# Mutating an antibody Fv against a bacterial BolA family regulator

The target is a bacterial BolA family transcriptional regulator, or one domain of it: MNYVHKIDKLLRECFEPIFLEVIDESELHRGHTGFKEGTQTHFKILISAKIFEKMPRVARERAIHKALGSSIMQDIHALSIKFQ

The starting Fv, with heavy (H:) and light (L:) chains each numbered sequentially, is: VH: DVQLQESGPSLVKPSQTLSLTCSVTGDSIIFFQWSWIRKFPGNRLEYMGFVGVSGSTHYNPSLKSRISITRDTSKNQYYLDLNSVTTEDTATYYCANHQLEYWGQGTLVTVSA VL: DIVLTQSPATLSVTPGNSVSLSCRASQSVSDELHWYQQKSHESPRLLIKYASSLESGIPSRFSGSGSGTDFTLSINSVETEDFGMYFCQQSESRPYTFGGGTKLEIK

In silico complex, binder last:
């Protein structure tokens, strides 16, 4: 499963971002808690979208989690979100 | 728990607009993307379209310009309008989140003279 | 539009036996293939996301496999509550589409 592609696709469908970059950071966490060789476990999202201007940070993060859905959220170990 | 409930007329005449409401409880609709799906007699399912968090819409081309999906965040509701219906639009209509994890119970709409 | 062809249309099984349901896509959908169960007078229930990811609360006797164009839903030791319709659905390309369904019935 290509989580970078799935996350990118879902976030574009749901938020029409001005800027979006999805980064698989799993190798940066080699040797840390939650790392599993050959798996996609740690992700970083860089995103800006017009709708986020009306939302506090907690609401933005919640909306992103709902857009990804339960299947993706239960499979990944860490998600870092940076709003541009 | 998120719950969805469809409401609207069970009988619509040809050429009229079919209008349905999905009422959402258990969470605010601003956090989800919302879809309409219909099931025709004979068990054929059709994904009709969705409205995203930004308010943008994506519609099945088979419905062309007949479909409109809107929402009212103050009422925690979203809506389906299907214009110029024919008997071929007779189906059970479901509301669901975009991920199709949560579904309403469905409402049968019959289009008949 | 991507056409999903499910086979067989009807599958008769004695409870306790295992079955496999097929879904074939007209073009690659990668792993963007999902499985639903629908019993009479109920709404569809999500079983499997992304070809093989079992949804929370779904019994482990259900499993999914495949990628690209050929997908399988397997039910080990069918139970009486498993009878009903099964649909596959793809989310690779818009419009999203469903298969025609397989009816699982008691033999």

All structures and effects on binding described here are predicted by computation, and none has been measured.

1. The first candidate carries L:S91->K in CDR-L3, which is predicted to be harmful. Serine and lysine both hydrogen-bond to target K9 through their backbone, so the longer side chain adds no contact. Nearby, L:E32 gains a salt bridge with K9. Farther off, H:F31 loses target R62, and H:Q99 trades contact with target G69 for a bond to the K66 backbone. A positive charge may be unwelcome near the target's lysines, though the contacts do not establish this. The starting design remains the reference.

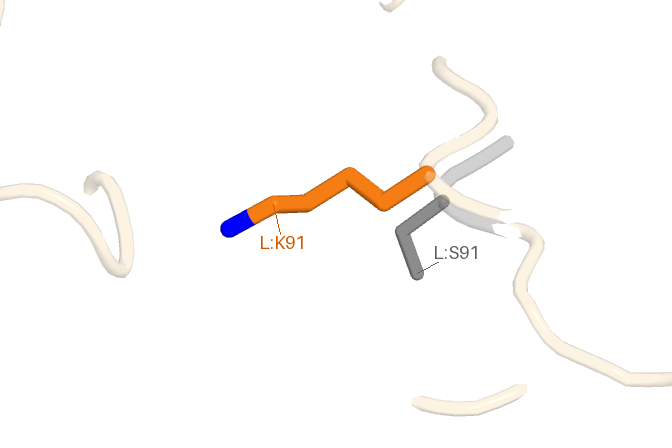
L:S91->K, with no target residue near enough to draw; close-ups show old side chains in gray, new ones in orange and target residues in blue. The close-ups each come from a single predicted structure, whose polar contacts are dashed; the text goes by what most predictions agree on, which may be fewer bonds.

2. Pairing H:Q99->L in CDR-H3 with L:S53->N in CDR-L2 is predicted to be helpful. The glutamine bonded to the backbone of target A67 and lay against G69, whereas leucine sits loosely by L10 and K66 through G69, a partly nonpolar patch that may suit it. On the light chain, asparagine turns glancing contacts into hydrogen bonds with target S71 and D75. Either mutation could account for the gain, and both enter the reference.

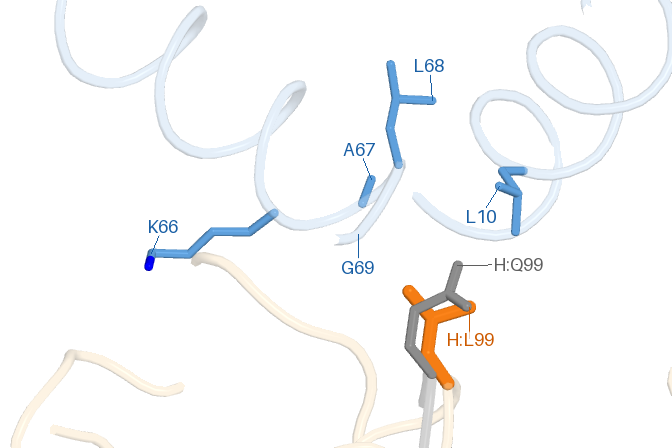
H:Q99->L with target L10, K66, A67, L68 and G69.

3. Together, L:D31->G in CDR-L1 and L:Y50->D in CDR-L2 are predicted to be severely harmful. Glycine gives up a salt bridge with target K6. The new aspartate forms one, but it lacks the tyrosine's contacts with target S71 and I72. L:K49 and L:N53 also lose contacts with S71, and H:E101 loses its bond to the S70 backbone. A charge beside nonpolar I72 may be costly, as may a more flexible CDR-L1. The two effects cannot be separated, and neither mutation is kept.

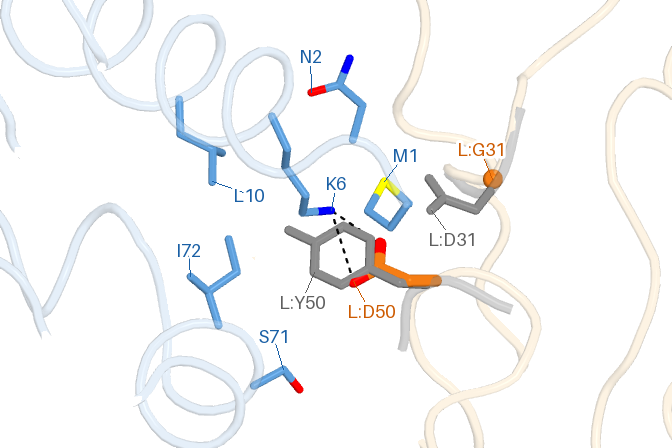
L:Y50->D and L:D31->G with target M1, N2, K6, L10, S71 and I72.

4. H:F31->L in CDR-H1 is predicted to be harmless. Phenylalanine rests against target M55 and the helical residues A59, R62 and A63, while leucine keeps only M55. H:S56 also loses its bond to target E16. The lack of a penalty suggests that the ring's contacts are dispensable, but without a gain the reference stands.

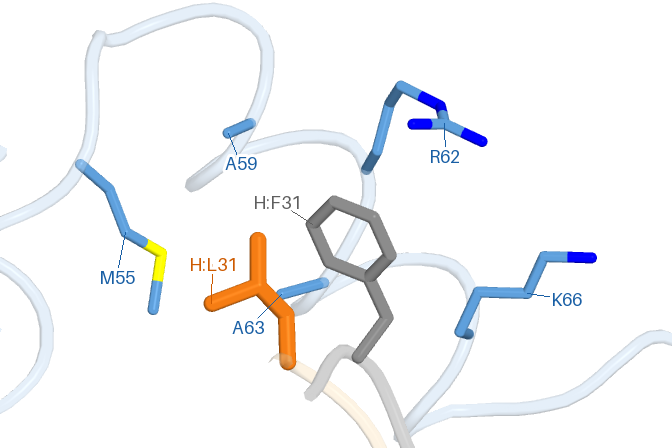
H:F31->L with target M55, A59, R62, A63 and K66.

5. In CDR-H3, H:E101->W is predicted to be harmful. Glutamate hydrogen-bonds to both the side chain and the backbone of target S70, and tryptophan merely leans on G69. CDR-H1 picks up contacts with target I51, A63 and K66, but H:D27 loses its salt bridge with R62 and H:F31 leaves A59 and R62. A bulky ring is probably a poor substitute for a hydrogen-bond acceptor here, and the glutamate stays.

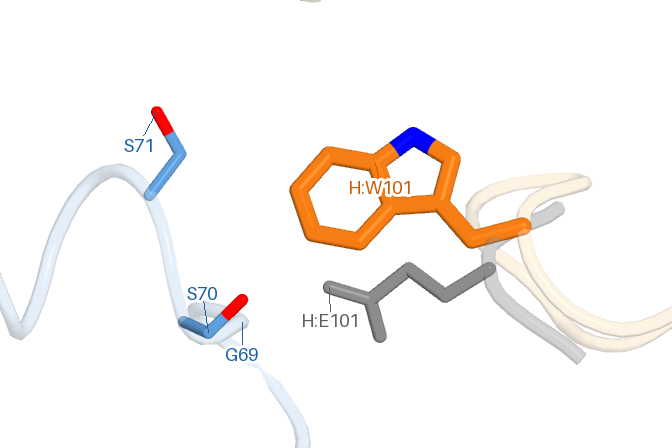
H:E101->W with target G69, S70 and S71.

6. The next candidate, L:S56->T in CDR-L2, is predicted to be harmless. Serine only grazes target Q74, and threonine hydrogen-bonds to it. Such a bond may be worth little when water can satisfy the same groups. The reference is unchanged.

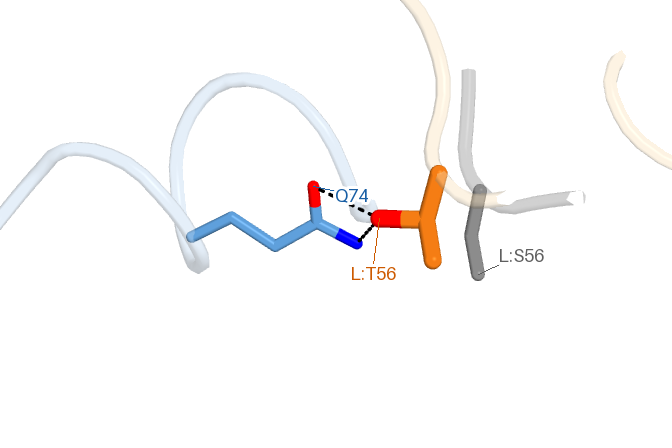
L:S56->T with target Q74.

7. Adding a hydroxyl through H:F32->Y in CDR-H1 is predicted to be helpful. Both rings lie against target K66, while H:S54 and H:S56 lose their bonds to target E16. These contacts do not explain the gain, although a more polar ring might suit the charged tip of a lysine. The tyrosine joins the reference.

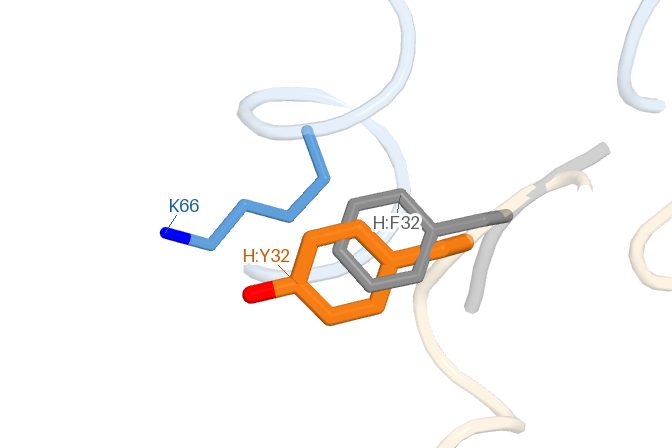
H:F32->Y with target K66.

8. The combination of H:F31->Y and L:S91->L is predicted to be harmful. Tyrosine preserves the contacts with target A59, R62 and A63, and leucine preserves the backbone bond to K9. Elsewhere, H:S54 regains target E16 and L:E55 loses its bond to target S70. That loss may matter, but nothing at the mutated positions reveals a cause. Both mutations are dropped.

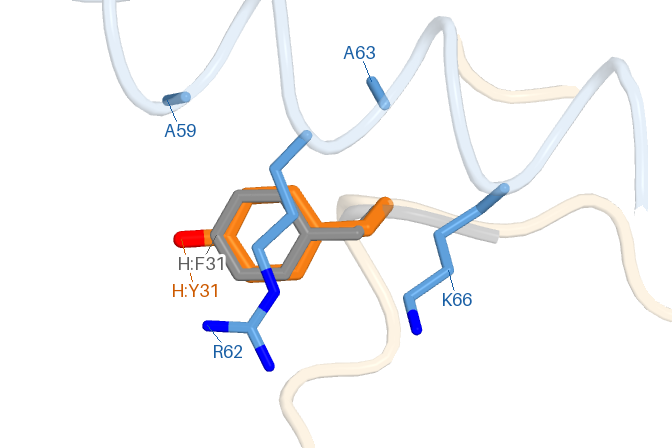
H:F31->Y with target A59, R62, A63 and K66.

9. In CDR-H2, H:G52->N is predicted to be helpful. Glycine has no lasting contact with the target. Asparagine fits against C14 and hydrogen-bonds to E16 and to the backbone of E13 and C14. Its neighbors engage too: H:V53 gains contact and a backbone-to-backbone bond with target C14, and H:S54 bonds to the F15 backbone. The end of a helix exposes carbonyl groups, so an amide that donates hydrogen bonds plausibly anchors the loop there. This candidate becomes the reference.

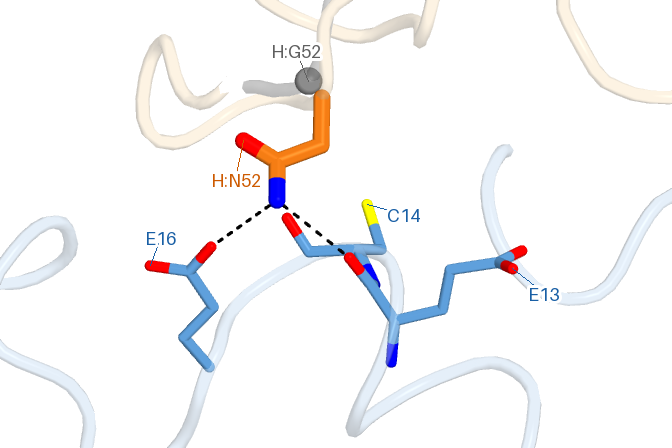
H:G52->N with target E13, C14 and E16.

10. Making H:N52->V alongside L:Y50->I is predicted to be harmful. Valine still touches target C14, but its side chain cannot hydrogen-bond, and the neighbors' bonds to the C14 and F15 backbone vanish too. Isoleucine keeps target M1 and K6 while losing S71 and I72. New contacts from H:V53, H:S54 and H:E101, to target I51, E16 and G69 respectively, evidently do not compensate. Losing the CDR-H2 network is a likely cause, though the pair does not isolate it. The reference holds.

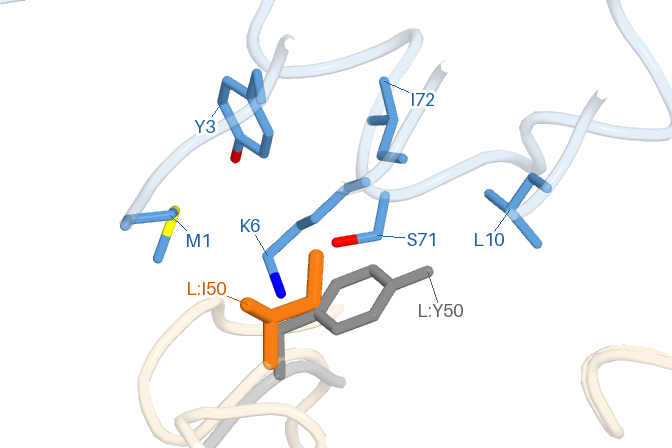
L:Y50->I with target M1, Y3, K6, L10, S71 and I72.

11. Removing a charge from CDR-L1 with L:E32->A is predicted to be harmless. The glutamate's salt bridge with target K6 disappears, along with the backbone bond from L:S91 to target K9. L:D31 still pairs with K6, which may make a second acid redundant. The alanine is not carried forward.

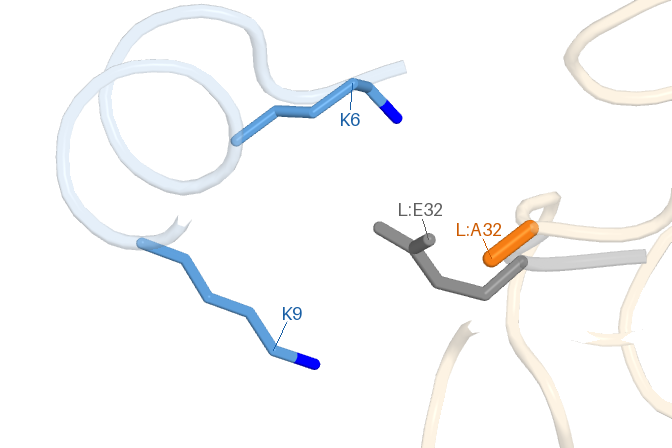
L:E32->A with target K6 and K9.

12. The CDR-L2 mutations L:N53->S and L:S56->A are predicted to be harmless as a pair. The restored serine bonds to target D75 but not S71. Alanine skims Q74 as its predecessor did, and the L:L54 backbone gains a bond to that residue. This hints that H:Q99->L supplied most of the benefit in candidate 2, although the accompanying mutation leaves some doubt. The reference stays as it is.

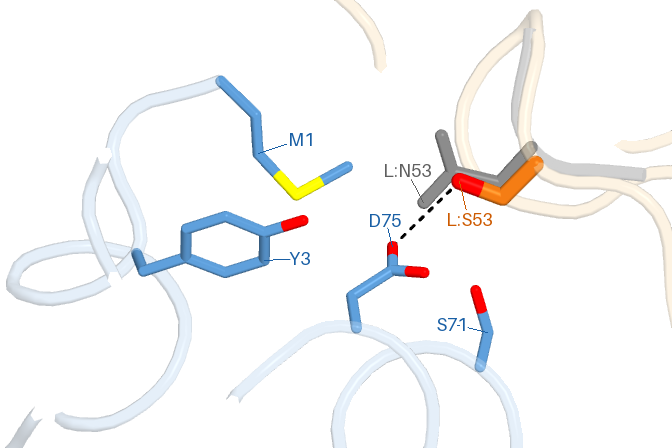
L:N53->S with target M1, Y3, S71 and D75.

13. With L:L54->M in CDR-L2 and L:S91->M in CDR-L3, the change is predicted to be harmless. L:M54 turns a faint contact with target Q74 into a hydrogen bond, and L:M91 retains the bond to target K9. Both bonds use the binder's backbone, so neither needs methionine. Size alone therefore seems unlikely to explain the earlier results with lysine and leucine at L:91. Neither methionine is adopted.

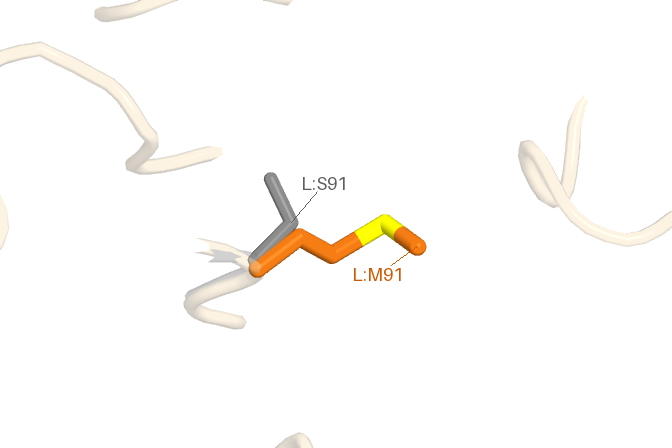
L:S91->M, with no target residue near enough to draw.

14. Exchanging one basic residue for another, L:R94->K in CDR-L3, is predicted to be harmless. Each forms a salt bridge with target E13, suggesting that either positive group can serve. The reference keeps arginine.

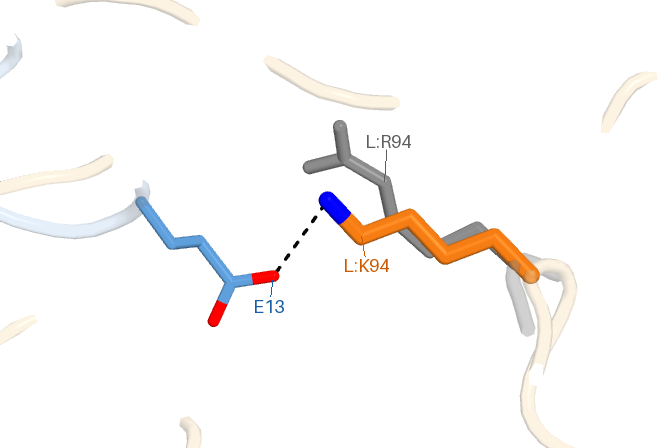
L:R94->K with target E13.

15. A candidate combining H:F31->Y and L:Y50->I is predicted to be harmless. Tyrosine again covers target A59, R62 and A63, while isoleucine keeps K6 but loses M1, S71 and I72. Unless the effects cancel, both mutations are tolerated, which points to L:S91->L in candidate 8 and H:N52->V in candidate 10 as the costly ones. It also suggests that the loss of the L:Y50 ring alone does not explain candidate 3. The reference is retained.

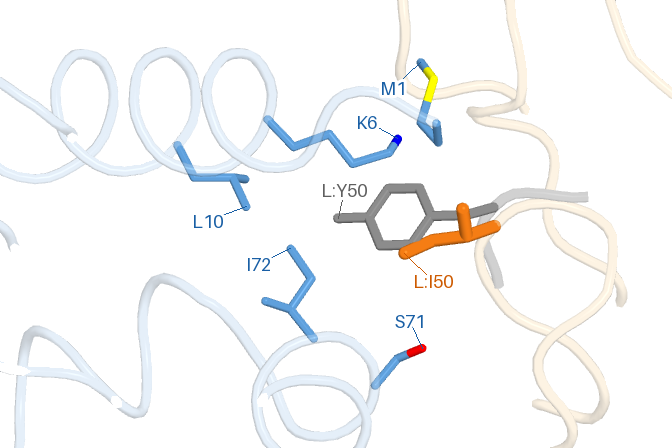
L:Y50->I with target M1, K6, L10, S71 and I72.

The best design is candidate 9, which carries H:F32->Y, H:G52->N, H:Q99->L and L:S53->N. It is predicted to bind far better than the starting Fv, and its interface is modelled with confidence.

Its sequence is: VH: DVQLQESGPSLVKPSQTLSLTCSVTGDSIIFYQWSWIRKFPGNRLEYMGFVNVSGSTHYNPSLKSRISITRDTSKNQYYLDLNSVTTEDTATYYCANHLLEYWGQGTLVTVSA VL: DIVLTQSPATLSVTPGNSVSLSCRASQSVSDELHWYQQKSHESPRLLIKYASNLESGIPSRFSGSGSGTDFTLSINSVETEDFGMYFCQQSESRPYTFGGGTKLEIK

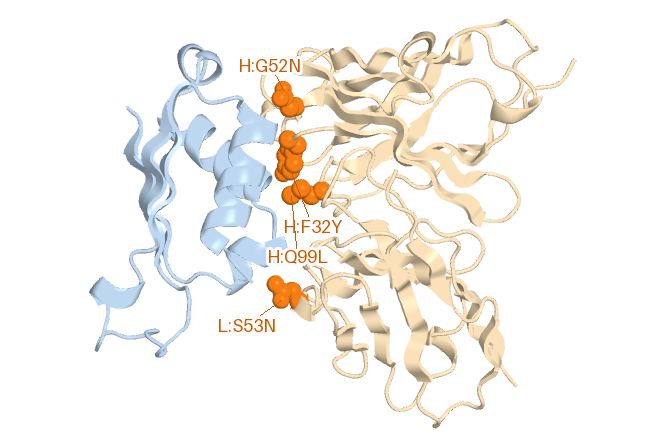
The final complex, with the target in pale blue, the binder in pale orange and the side chains that differ from the start as orange spheres.

Against this target, the predictions favor a small hydrogen-bonding amide at H:52 for the helix end at E13 through E16, tyrosine at H:32 against K66, and an acceptor such as glutamate at H:101 for S70. They probably also favor leucine at H:99, beside target L10 and A67. The best design meets target E13 with a positive charge at L:94, and K6 with an acid at L:31 and an uncharged, bulky residue at L:50. There appears to be latitude at H:31, L:32, L:53, L:54 and L:56, where contacts come and go with little predicted effect. The changes to avoid are tryptophan at H:101, lysine and possibly leucine at L:91, probably valine at H:52, and above all the pairing of glycine at L:31 with aspartate at L:50.